The target is a DUF4352 domain-containing protein from Bacillus.

Target sequence: MLYQNPPLIEVNQEQDHNGYKMIVKKIEIADKETLVYFTAKNDATAAFNFYDFNSKLIVNGQQLEYQDNYEAKYPKIPQGMMPGVTSDAVLTFPKLPIEQGELQLILEGSSENYDITLEPFNYKIKF

Starting binder sequence: QREEEREGSEAAREERRRLLEEVQENAREIRELLEEKGQSEGIDESIREQLEEALRNANSPNPKLRQYIAERVKKMLEFVRQ

A model of the two together, with the target as the first chain:
Amino acid sequence: MLYQNPPLIEVNQEQDHNGYKMIVKKIEIADKETLVYFTAKNDATAAFNFYDFNSKLIVNGQQLEYQDNYEAKYPKIPQGMMPGVTSDAVLTFPKLPIEQGELQLILEGSSENYDITLEPFNYKIKF
Amino acid sequence: QREEEREGSEAAREERRRLLEEVQENAREIRELLEEKGQSEGIDESIREQLEEALRNANSPNPKLRQYIAERVKKMLEFVRQ
């Protein structure tokens, strides 16, 4: 329904890997792009690295290409995010090719404790 | 099979040096291009800040972070060249 509501998908899903928490808040389908709003929280004991351009957004088997944020329009997760820190961020992808369906979002990071290997943070989202 | 042993080998140390040199060379070109013909003051400042952060981590003992940083700087250069 183009004229009822802007396409905003409330998500509010958390994945927790070894105390590294990644909370996907919402997804906005804007005119020319898709915005993924998320929060990273480091409740572990070592710093966290988030690998933004490794993020994947998949809809109906089609992977959308991550878009770099050189304009500084949106907050980013700093490298080496320290224990106890919470950071909000936004990822940008091309506009979704459909207005409803199911998507998969995959976020990747690593711990500076090299004995720990973090699995990808994986979300399945209906819209 | 011997990925940890290989990282400590002469080949792994040479690859680490090569990646660092690549990052530093690309960073210099990015800075030169921004001086010559920037995008806008806001975008140029953002790129410089991101590049500074990248350079602080370019020789990290974490091989995954090193590779990520090298790719990030290469992507930044491609953007600035456009």
């Amino acid at each position: 329904m183009l004229y009822q509501n802007p396409p905003l998908i409330e998500v509010n899903q958390e994945q927790d890997h070894n105390g590294y928490k990644m909370i996907v808040k919402k997804i906005e389908i804007a005119d020319k792009e898709t915005l993924v709003y998320f929060t990273a929280k480091n409740d572990a004991t070592a710093a966290f690295n988030f690998y933004d351009f490794n993020s994947k957004l998949i809809v109906n088997g089609q992977q959308l290409e991550y878009q770099d944020n050189y304009e500084a329009k949106y907050p980013k997760i700093p490298q080496g995010m320290m224990p106890g820190v919470t950071s909000d961020a936004v990822l940008t992808f091309p506009k979704l090719p459909i207005e409803q369906g199911e998507l998969q979002l995959i976020l990747e990071g690593s711990s500076e404790n090299y004995d720990i290997t973090l699995e990808p943070f994986n979300y399945k989202i209906k819209f | 099979q011997r990925e940890e042993e290989r990282e400590g080998s002469e080949a792994a140390r040479e690859e680490r040096r090569r990646l660092l040199e690549e990052v530093q060379e690309n960073a210099r070109e990015i800075r030169e291009l921004l001086e010559e013909k920037g995008q806008s003051e806001g975008i140029d400042e953002s790129i410089r800040e991101q590049l500074e952060e990248a350079l602080r981590n370019a020789n990290s003992p974490n091989p995954k972070l090193r590779q990520y940083i090298a790719e990030r700087v290469k992507k930044m250069l491609e953007f600035v060249r456009q």

All structures and binding effects here are computed predictions, not measurements.

Is binding likely to be reinforced by Ser46Thr/Asn57Ser/Phe79Leu? In the parent (the best binder so far), Ser46 hydrogen-bonds to the backbone of target Tyr70, Phe79 rests on that tyrosine, and Asn57 grazes target Gln79.

Result: No, likely undermined. Both Tyr70 contacts survive and Ser57 hydrogen-bonds to target Gln79, but losses elsewhere, including binder Arg72's salt bridge to target Asp52, may outweigh this.

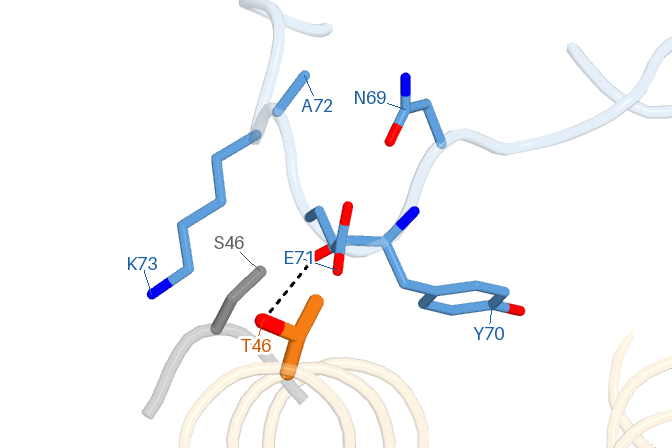
Ser46Thr near target Tyr70, with the old side chain gray, the new one orange and target residues blue. Only one of the repeated predictions is pictured each time, with dashes for its possible hydrogen bonds; the text counts only contacts that most of the models share.

Claim: Ser60Ala/Lys64Glu/Leu65Ile improves on the parent. Ser60 brushes target Tyr114, while Lys64 and Leu65 lie against target Tyr51 and Asn49. Agree or disagree?

Result: Disagree; predicted binding is weaker. Ile65 adds contact with target Glu112, but Ala60 loses touch and Glu64 only skims Tyr51. A negative charge may sit poorly among the nearby target glutamates.

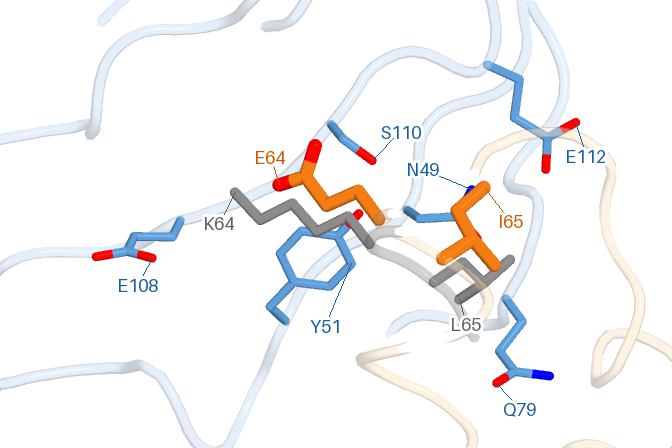
Leu65Ile and Lys64Glu near target Asn49, Tyr51 and Glu112.

Is Gln67Arg/Lys74Arg/Phe79Tyr worth making? Of these third-helix residues, only Phe79 has a steady partner, target Tyr70.

Result: Probably, yes. A gain is predicted, and this candidate becomes the parent. Tyr79 keeps the ring contact, neither arginine engages the target, and binder Asn62 gains a hydrogen bond to target Glu112. No single swap can be credited.

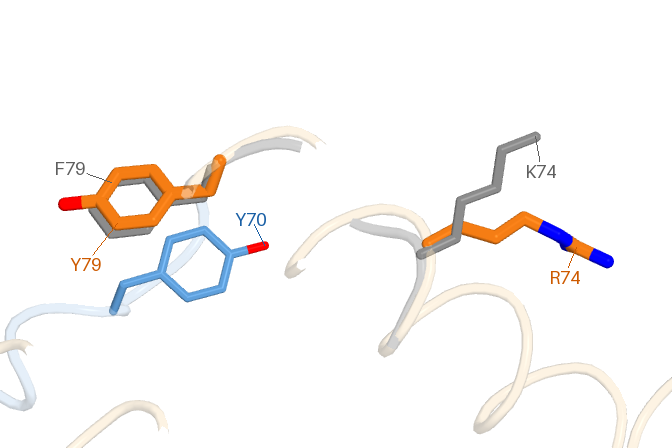
Phe79Tyr and Lys74Arg, with target Tyr70.

How does Lys64Tyr/Lys75Met/Tyr79Lys affect recognition? Lys64 meets target Tyr51 and Tyr79 meets target Tyr70. Lys75 lies on target Phe53, salt-bridges to Asp68 and makes a backbone hydrogen bond to Tyr70.

Result: Predicted recognition suffers. The packing partners remain, but neutral Met75 cannot form the salt bridge, and binder Met76 leaves Tyr70. Losing the charge at 75 or the ring at 79 could be responsible.

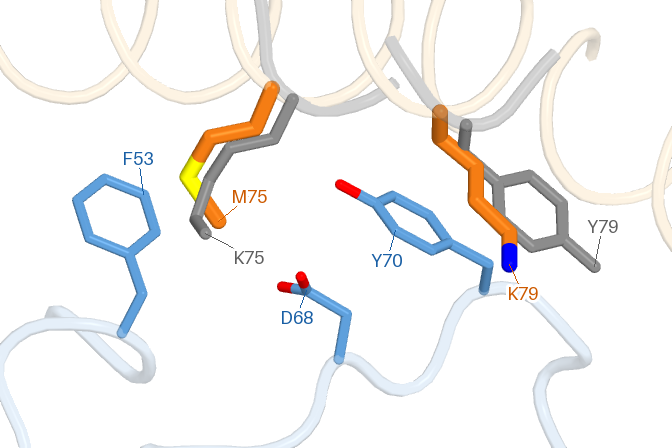
Lys75Met and Tyr79Lys near target Phe53, Asp68 and Tyr70.

Is Glu53Asp/Lys64Arg/Tyr79Ala likely to strengthen the interaction? Glu53 hydrogen-bonds to the backbone of target Gln79; Lys64 and Tyr79 rest on target Tyr51 and Tyr70.

Result: No, it is likely much weakened, although Arg64 gains a salt bridge to target Glu108. The shorter Asp53 no longer reaches its partner, and Ala79 offers Tyr70 only a methyl group. Both plausibly contribute.

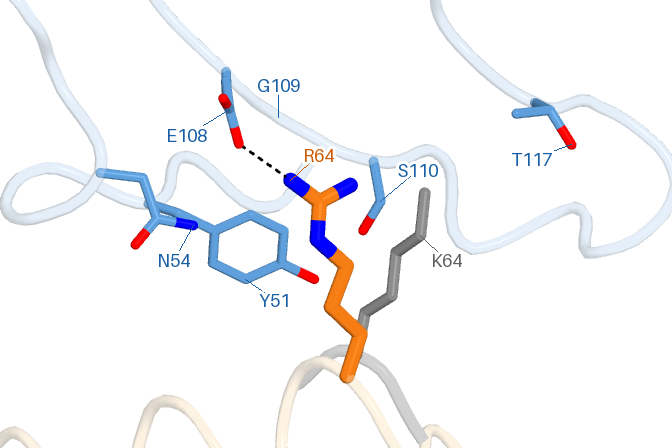
Lys64Arg near target Tyr51 and Glu108.

Claim: Pro63Ala/Met76Ile/Tyr79Phe binds better than the parent. Pro63 has no regular target contact, while Met76 and Tyr79 both touch target Tyr70. Agree or disagree?

Result: Disagree; modelled binding falls. Ile76 and Phe79 still touch Tyr70, so the contacts offer no clear explanation.

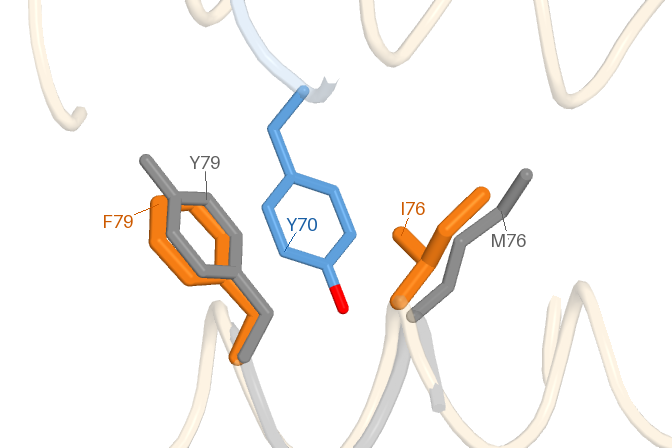
Tyr79Phe and Met76Ile beside target Tyr70.

Would Ile43Ala/Asn62Ser/Tyr68Ser pay off? Ile43 sits against target Glu71, and Asn62 engages target Glu112 and Tyr114. Tyr68 covers target Tyr51 and Phe53 and hydrogen-bonds to Asp52.

Result: Not for binding; little change is expected, and the parent stays. Ala43 makes only glancing contact, Ser62 disengages, and Ser68 hydrogen-bonds to target Asn54. The binder shifts position, and new contacts, such as its Arg56 pairing with target Glu112, may compensate.

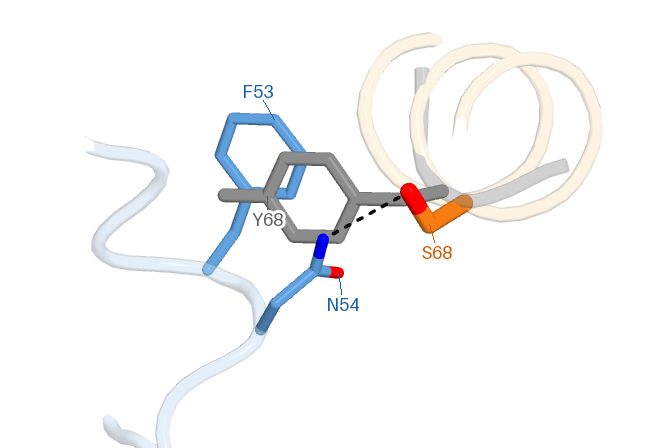
Tyr68Ser near target Phe53 and Asn54, with the old binder laid onto the new pose.

What does Ile47Leu/Lys64Glu/Arg72His do to recognition? Ile47 grazes target Tyr70 and Lys64 lies on target Tyr51. Arg72 rests on target Phe53 and salt-bridges to Asp52 and Asp68.

Result: Predicted recognition suffers badly. Leu47 settles against Tyr70 and Glu64 moves to target Ser110. His72 keeps Phe53 but neither salt bridge, and binder Lys75 also loses Asp68. A short, mostly neutral histidine probably serves this acidic patch poorly.

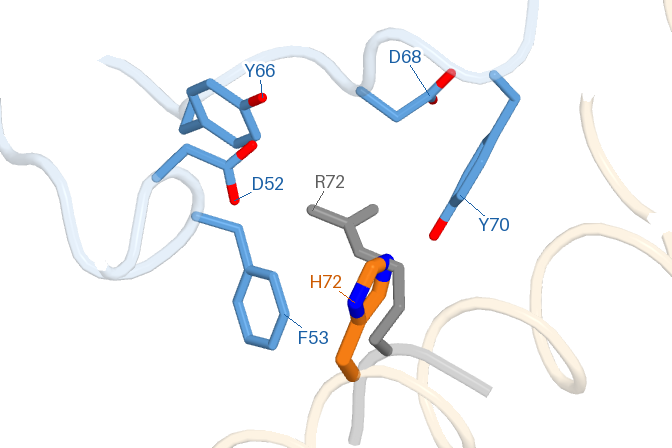
Arg72His near target Asp52, Phe53 and Asp68.

Is Gln50His/Glu53Arg/Glu71Val likely to reinforce binding? Gln50 hydrogen-bonds to target Lys76 and the Asn69 backbone, and Glu53 to the backbone of target Gln79. Binder Glu71 leans on target Phe53.

Result: No, likely severely undermined. Val71 keeps Phe53, but His50 merely rests on Lys76 and Arg53 hardly reaches Gln79. Binder Ser46 loses its hydrogen bond too, suggesting a loosened second helix.

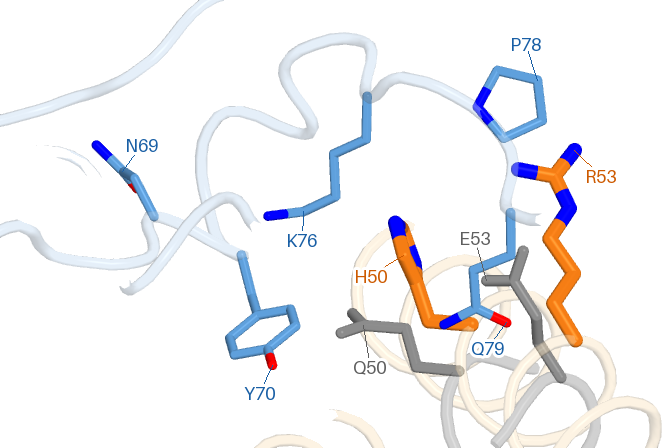
Gln50His and Glu53Arg near target Asn69, Lys76 and Gln79.

Claim: Tyr79Arg, replacing a ring that lies against target Tyr70, makes a better binder. Agree or disagree?

Result: Disagree; predicted binding is far weaker. Arg79 still touches Tyr70 and pairs with target Asp68, but binder Arg72 loses both salt bridges. The new arginine may compete with a better-placed one.

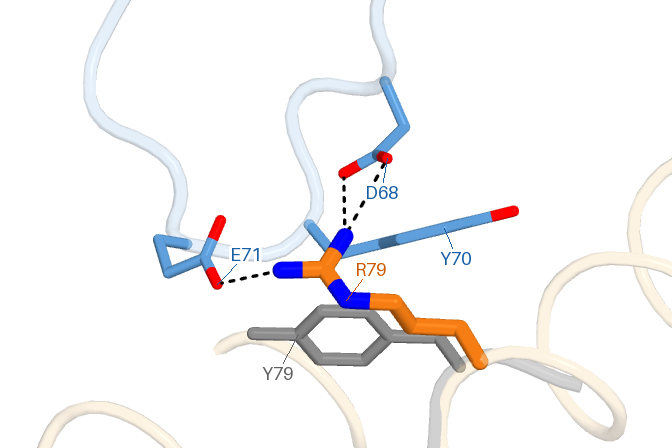
Tyr79Arg near target Asp68, Tyr70 and Glu71.

Is Tyr79Gln, a neutral swap at that same contact with target Tyr70, worth trying?

Result: Probably not; binding is predicted to fall. Gln79 touches Tyr70, but binder Met76 no longer does. Together with the arginine result, this suggests that a broad aromatic face suits the spot better than a flexible polar chain.

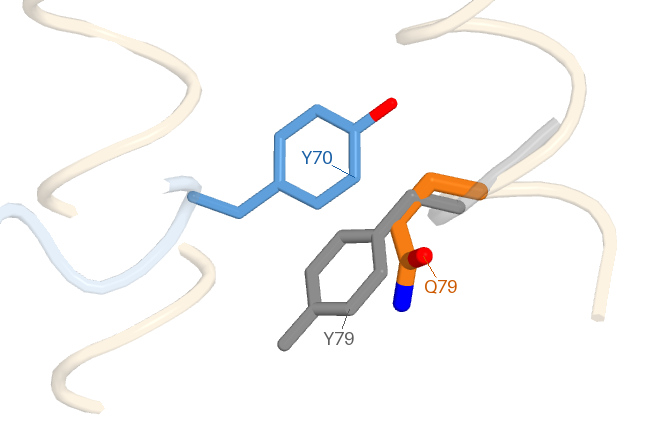
Tyr79Gln beside target Tyr70.

How does recognition respond to Ser46Asn? Ser46, on the second helix, hydrogen-bonds to the backbone of target Tyr70.

Result: Predicted recognition improves, and this candidate becomes the parent. Asn46 bonds to the backbones of both target Tyr70 and Ala72, while binder Ile43 and Gln50 close onto Tyr70. The longer amide probably spans this loop better than a hydroxyl can.

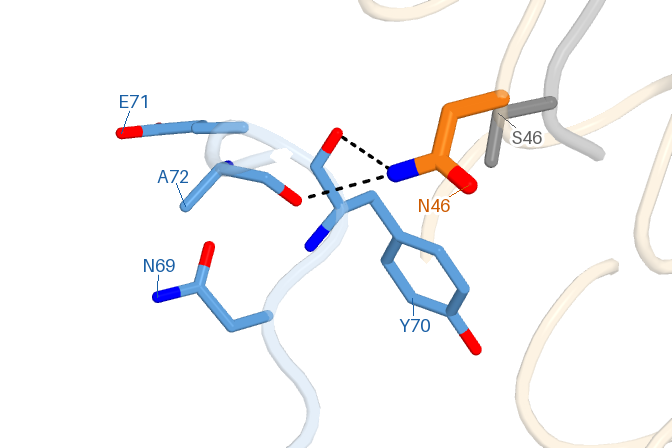
Ser46Asn near target Tyr70 and Ala72.

Is the interaction likely to be strengthened by Ser9Thr/Glu10Arg/Gln39His? None of these binder residues has a lasting target contact.

Result: No, likely left as is, and the parent stays. The replacements also stay clear of the target, which probably explains why even a charge reversal matters little.

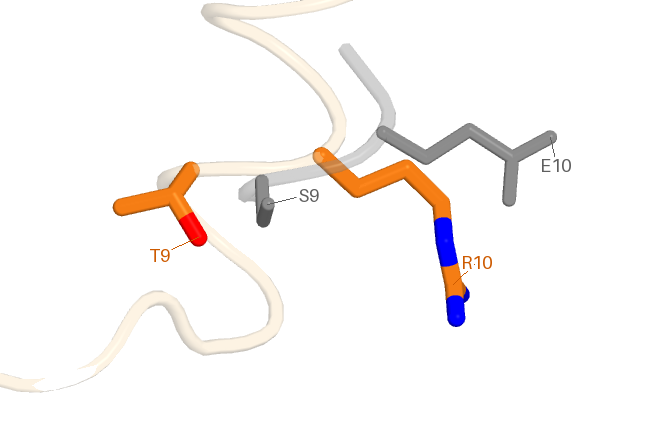
Ser9Thr and Glu10Arg, with no target residue close enough to draw.

Claim: Ser9Thr/Arg56Glu/Tyr68Ser outperforms the parent. Only Tyr68 steadily engages the target, touching Tyr51, Phe53 and Gln79 and hydrogen-bonding to Asp52. Agree or disagree?

Result: Disagree; computed binding drops sharply. Ser68 retains only Tyr51, so the missing ring is a likely cause. The earlier candidate tolerating this swap had a shifted pose supported by Arg56, which is also replaced here.

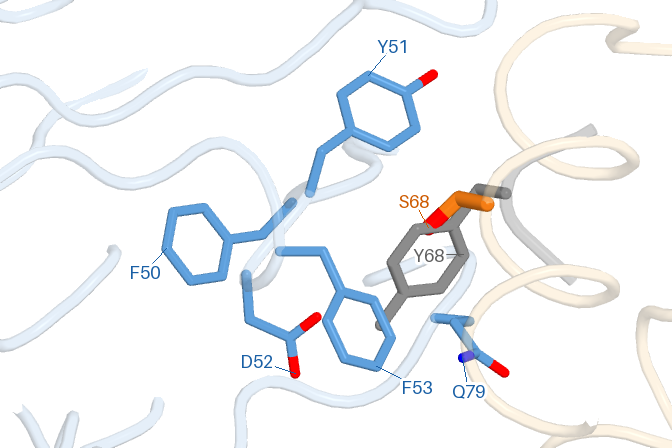
Tyr68Ser near target Tyr51, Asp52, Phe53 and Gln79.

Is Glu71Met worthwhile? The binder's Glu71 lies against target Phe53.

Result: Probably not; a loss of binding is predicted. Met71 keeps that contact, but binder Lys75 loses target Asp68 and binder Met76 loses target Tyr70. The glutamate may help position neighbouring side chains.

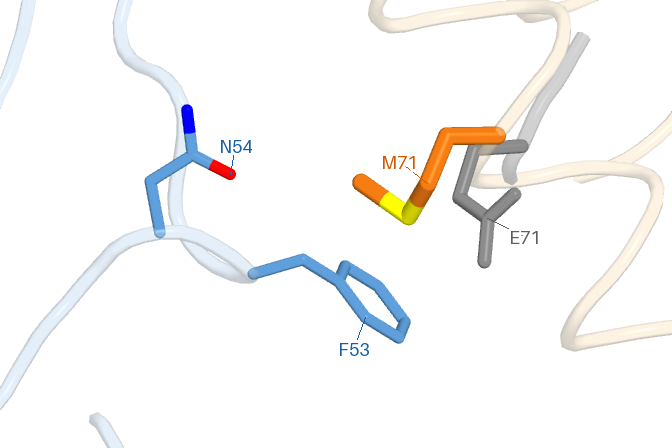
Glu71Met near target Phe53 and Asn54.

What is the effect of Gln50Glu/Leu65Asn/Tyr68His on recognition? Gln50 touches target Tyr70 and Lys76, and Leu65 touches target Asn49 and Gln79. Tyr68 spans target Tyr51, Asp52, Phe53 and Gln79.

Result: Predicted recognition suffers greatly. Glu50 salt-bridges to target Lys73 and Lys76, Asn65 hydrogen-bonds to Gln79, and His68 keeps most partners, though binder Asn62 loses target Glu112. The added polar contacts may not repay the reduced hydrophobic surface.

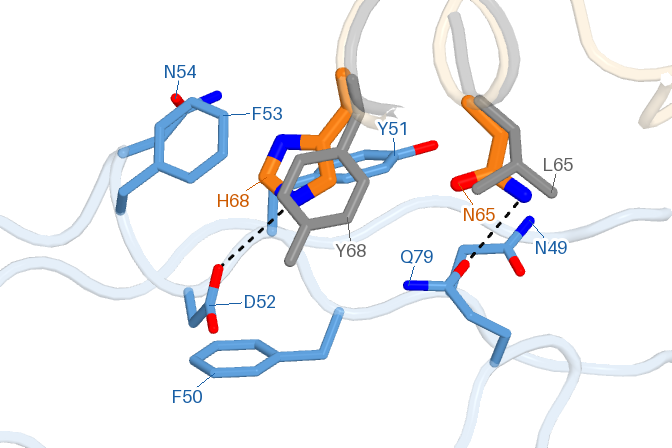
Tyr68His and Leu65Asn near target Asn49, Tyr51, Asp52 and Phe53.

Is Glu71Ile/Arg72Phe/Lys75Tyr likely to tighten binding? All three binder residues touch target Phe53; Arg72 also pairs with target Asp52 and Asp68, and Lys75 with Asp68.

Result: No, it is likely greatly undermined. No reliable bound arrangement emerges, so new contacts cannot be described. Removing both positive charges presumably leaves the aspartates without partners.

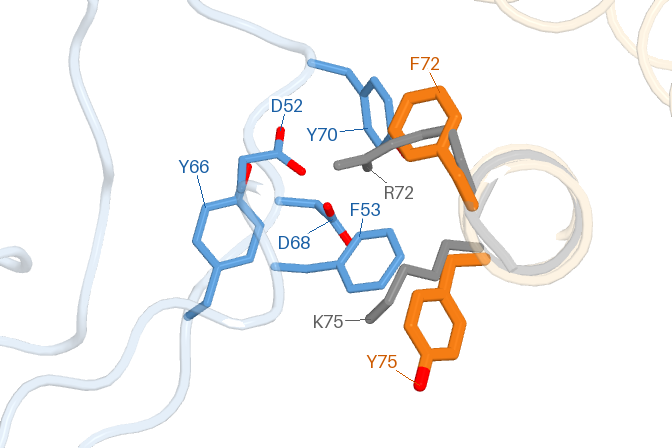
Arg72Phe and Lys75Tyr near target Asp52, Phe53 and Asp68, with the variant laid onto the parent's pose.

Claim: Asn46Leu/Gln50Trp/Glu71Met is the stronger binder. Asn46 bonds to the backbones of target Tyr70 and Ala72, Gln50 touches target Tyr70 and Lys76, and binder Glu71 meets target Phe53. Agree or disagree?

Result: Disagree; expected binding is much weaker. All three replacements lie against the target, but leucine's side chain cannot hydrogen-bond, and binder Lys75 again loses target Asp68. Bulk seems a poor substitute for these polar links, and Glu71Met is unfavorable even alone.

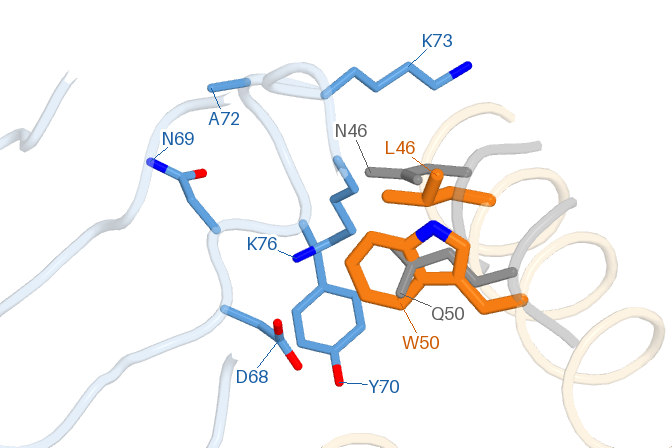
Asn46Leu and Gln50Trp near target Tyr70, Lys73 and Lys76.

Would Arg31Leu/Ile43Ala/Asn62Phe be worth it? Arg31 has no steady target partner, and Ile43 touches target Tyr70 and Glu71. Asn62, in a loop, rests on target Glu112 and Tyr114 and hydrogen-bonds to Glu112.

Result: Probably, yes. Binding is predicted to rise, and these swaps are kept. Leu31 stays clear, Ala43 retains Glu71, and Phe62 keeps both packing partners without the hydrogen bond. Binder Ser40, Glu45 and Asn57 gain polar links to target Glu71, Lys73 and Gln79, respectively. A ring against Tyr114 or a closer approach allowed by alanine may help, but neither is isolated.

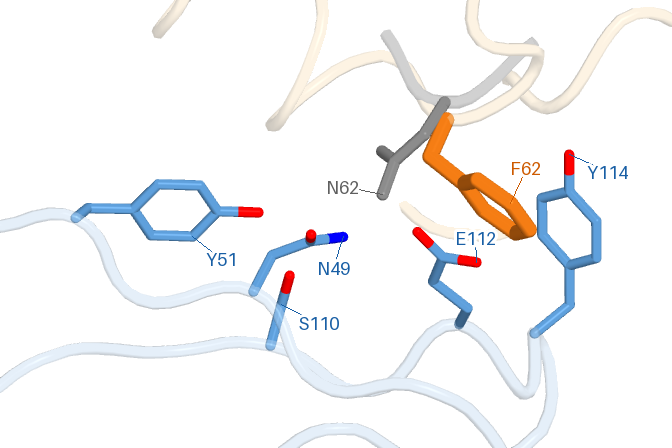
Asn62Phe near target Glu112 and Tyr114.

The best design overall carries Arg31Leu/Ile43Ala/Ser46Asn/Asn62Phe/Gln67Arg/Lys74Arg/Phe79Tyr. It is predicted to bind far better than the start, with a confidently modelled interface.

Final binder sequence: QREEEREGSEAAREERRRLLEEVQENAREILELLEEKGQSEGADENIREQLEEALRNANSPFPKLRRYIAERVRKMLEYVRQ

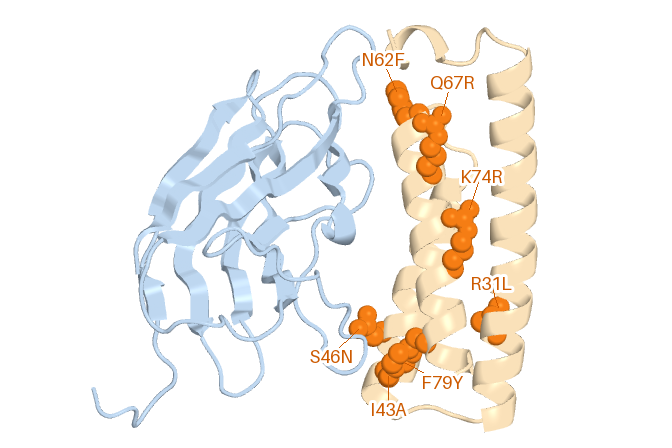
The final complex, with the target pale blue, the binder pale orange and changed side chains as orange spheres.

The predictions favor a third helix that combines rings with positive charges: Tyr68 over target Tyr51 and Phe53, Tyr79 and Met76 against target Tyr70, and Arg72 and Lys75 paired with the target's Asp52 and Asp68 patch. Binder Leu65 adds hydrophobic contact, and binder Glu71 is preferred to methionine.

On the second helix, they favor polar side chains long enough to reach the target backbone, notably Asn46 and Glu53, with Gln50 beside target Lys76. Alanine at 43 and phenylalanine at 62 are supported only as part of a group.

They argue against arginine or glutamine at 79, removing the charges at 72 and 75, and trading the polar residues at 46 and 50 for bulky hydrophobic ones. An added salt bridge is no guarantee of better predicted binding, particularly when it displaces existing ones.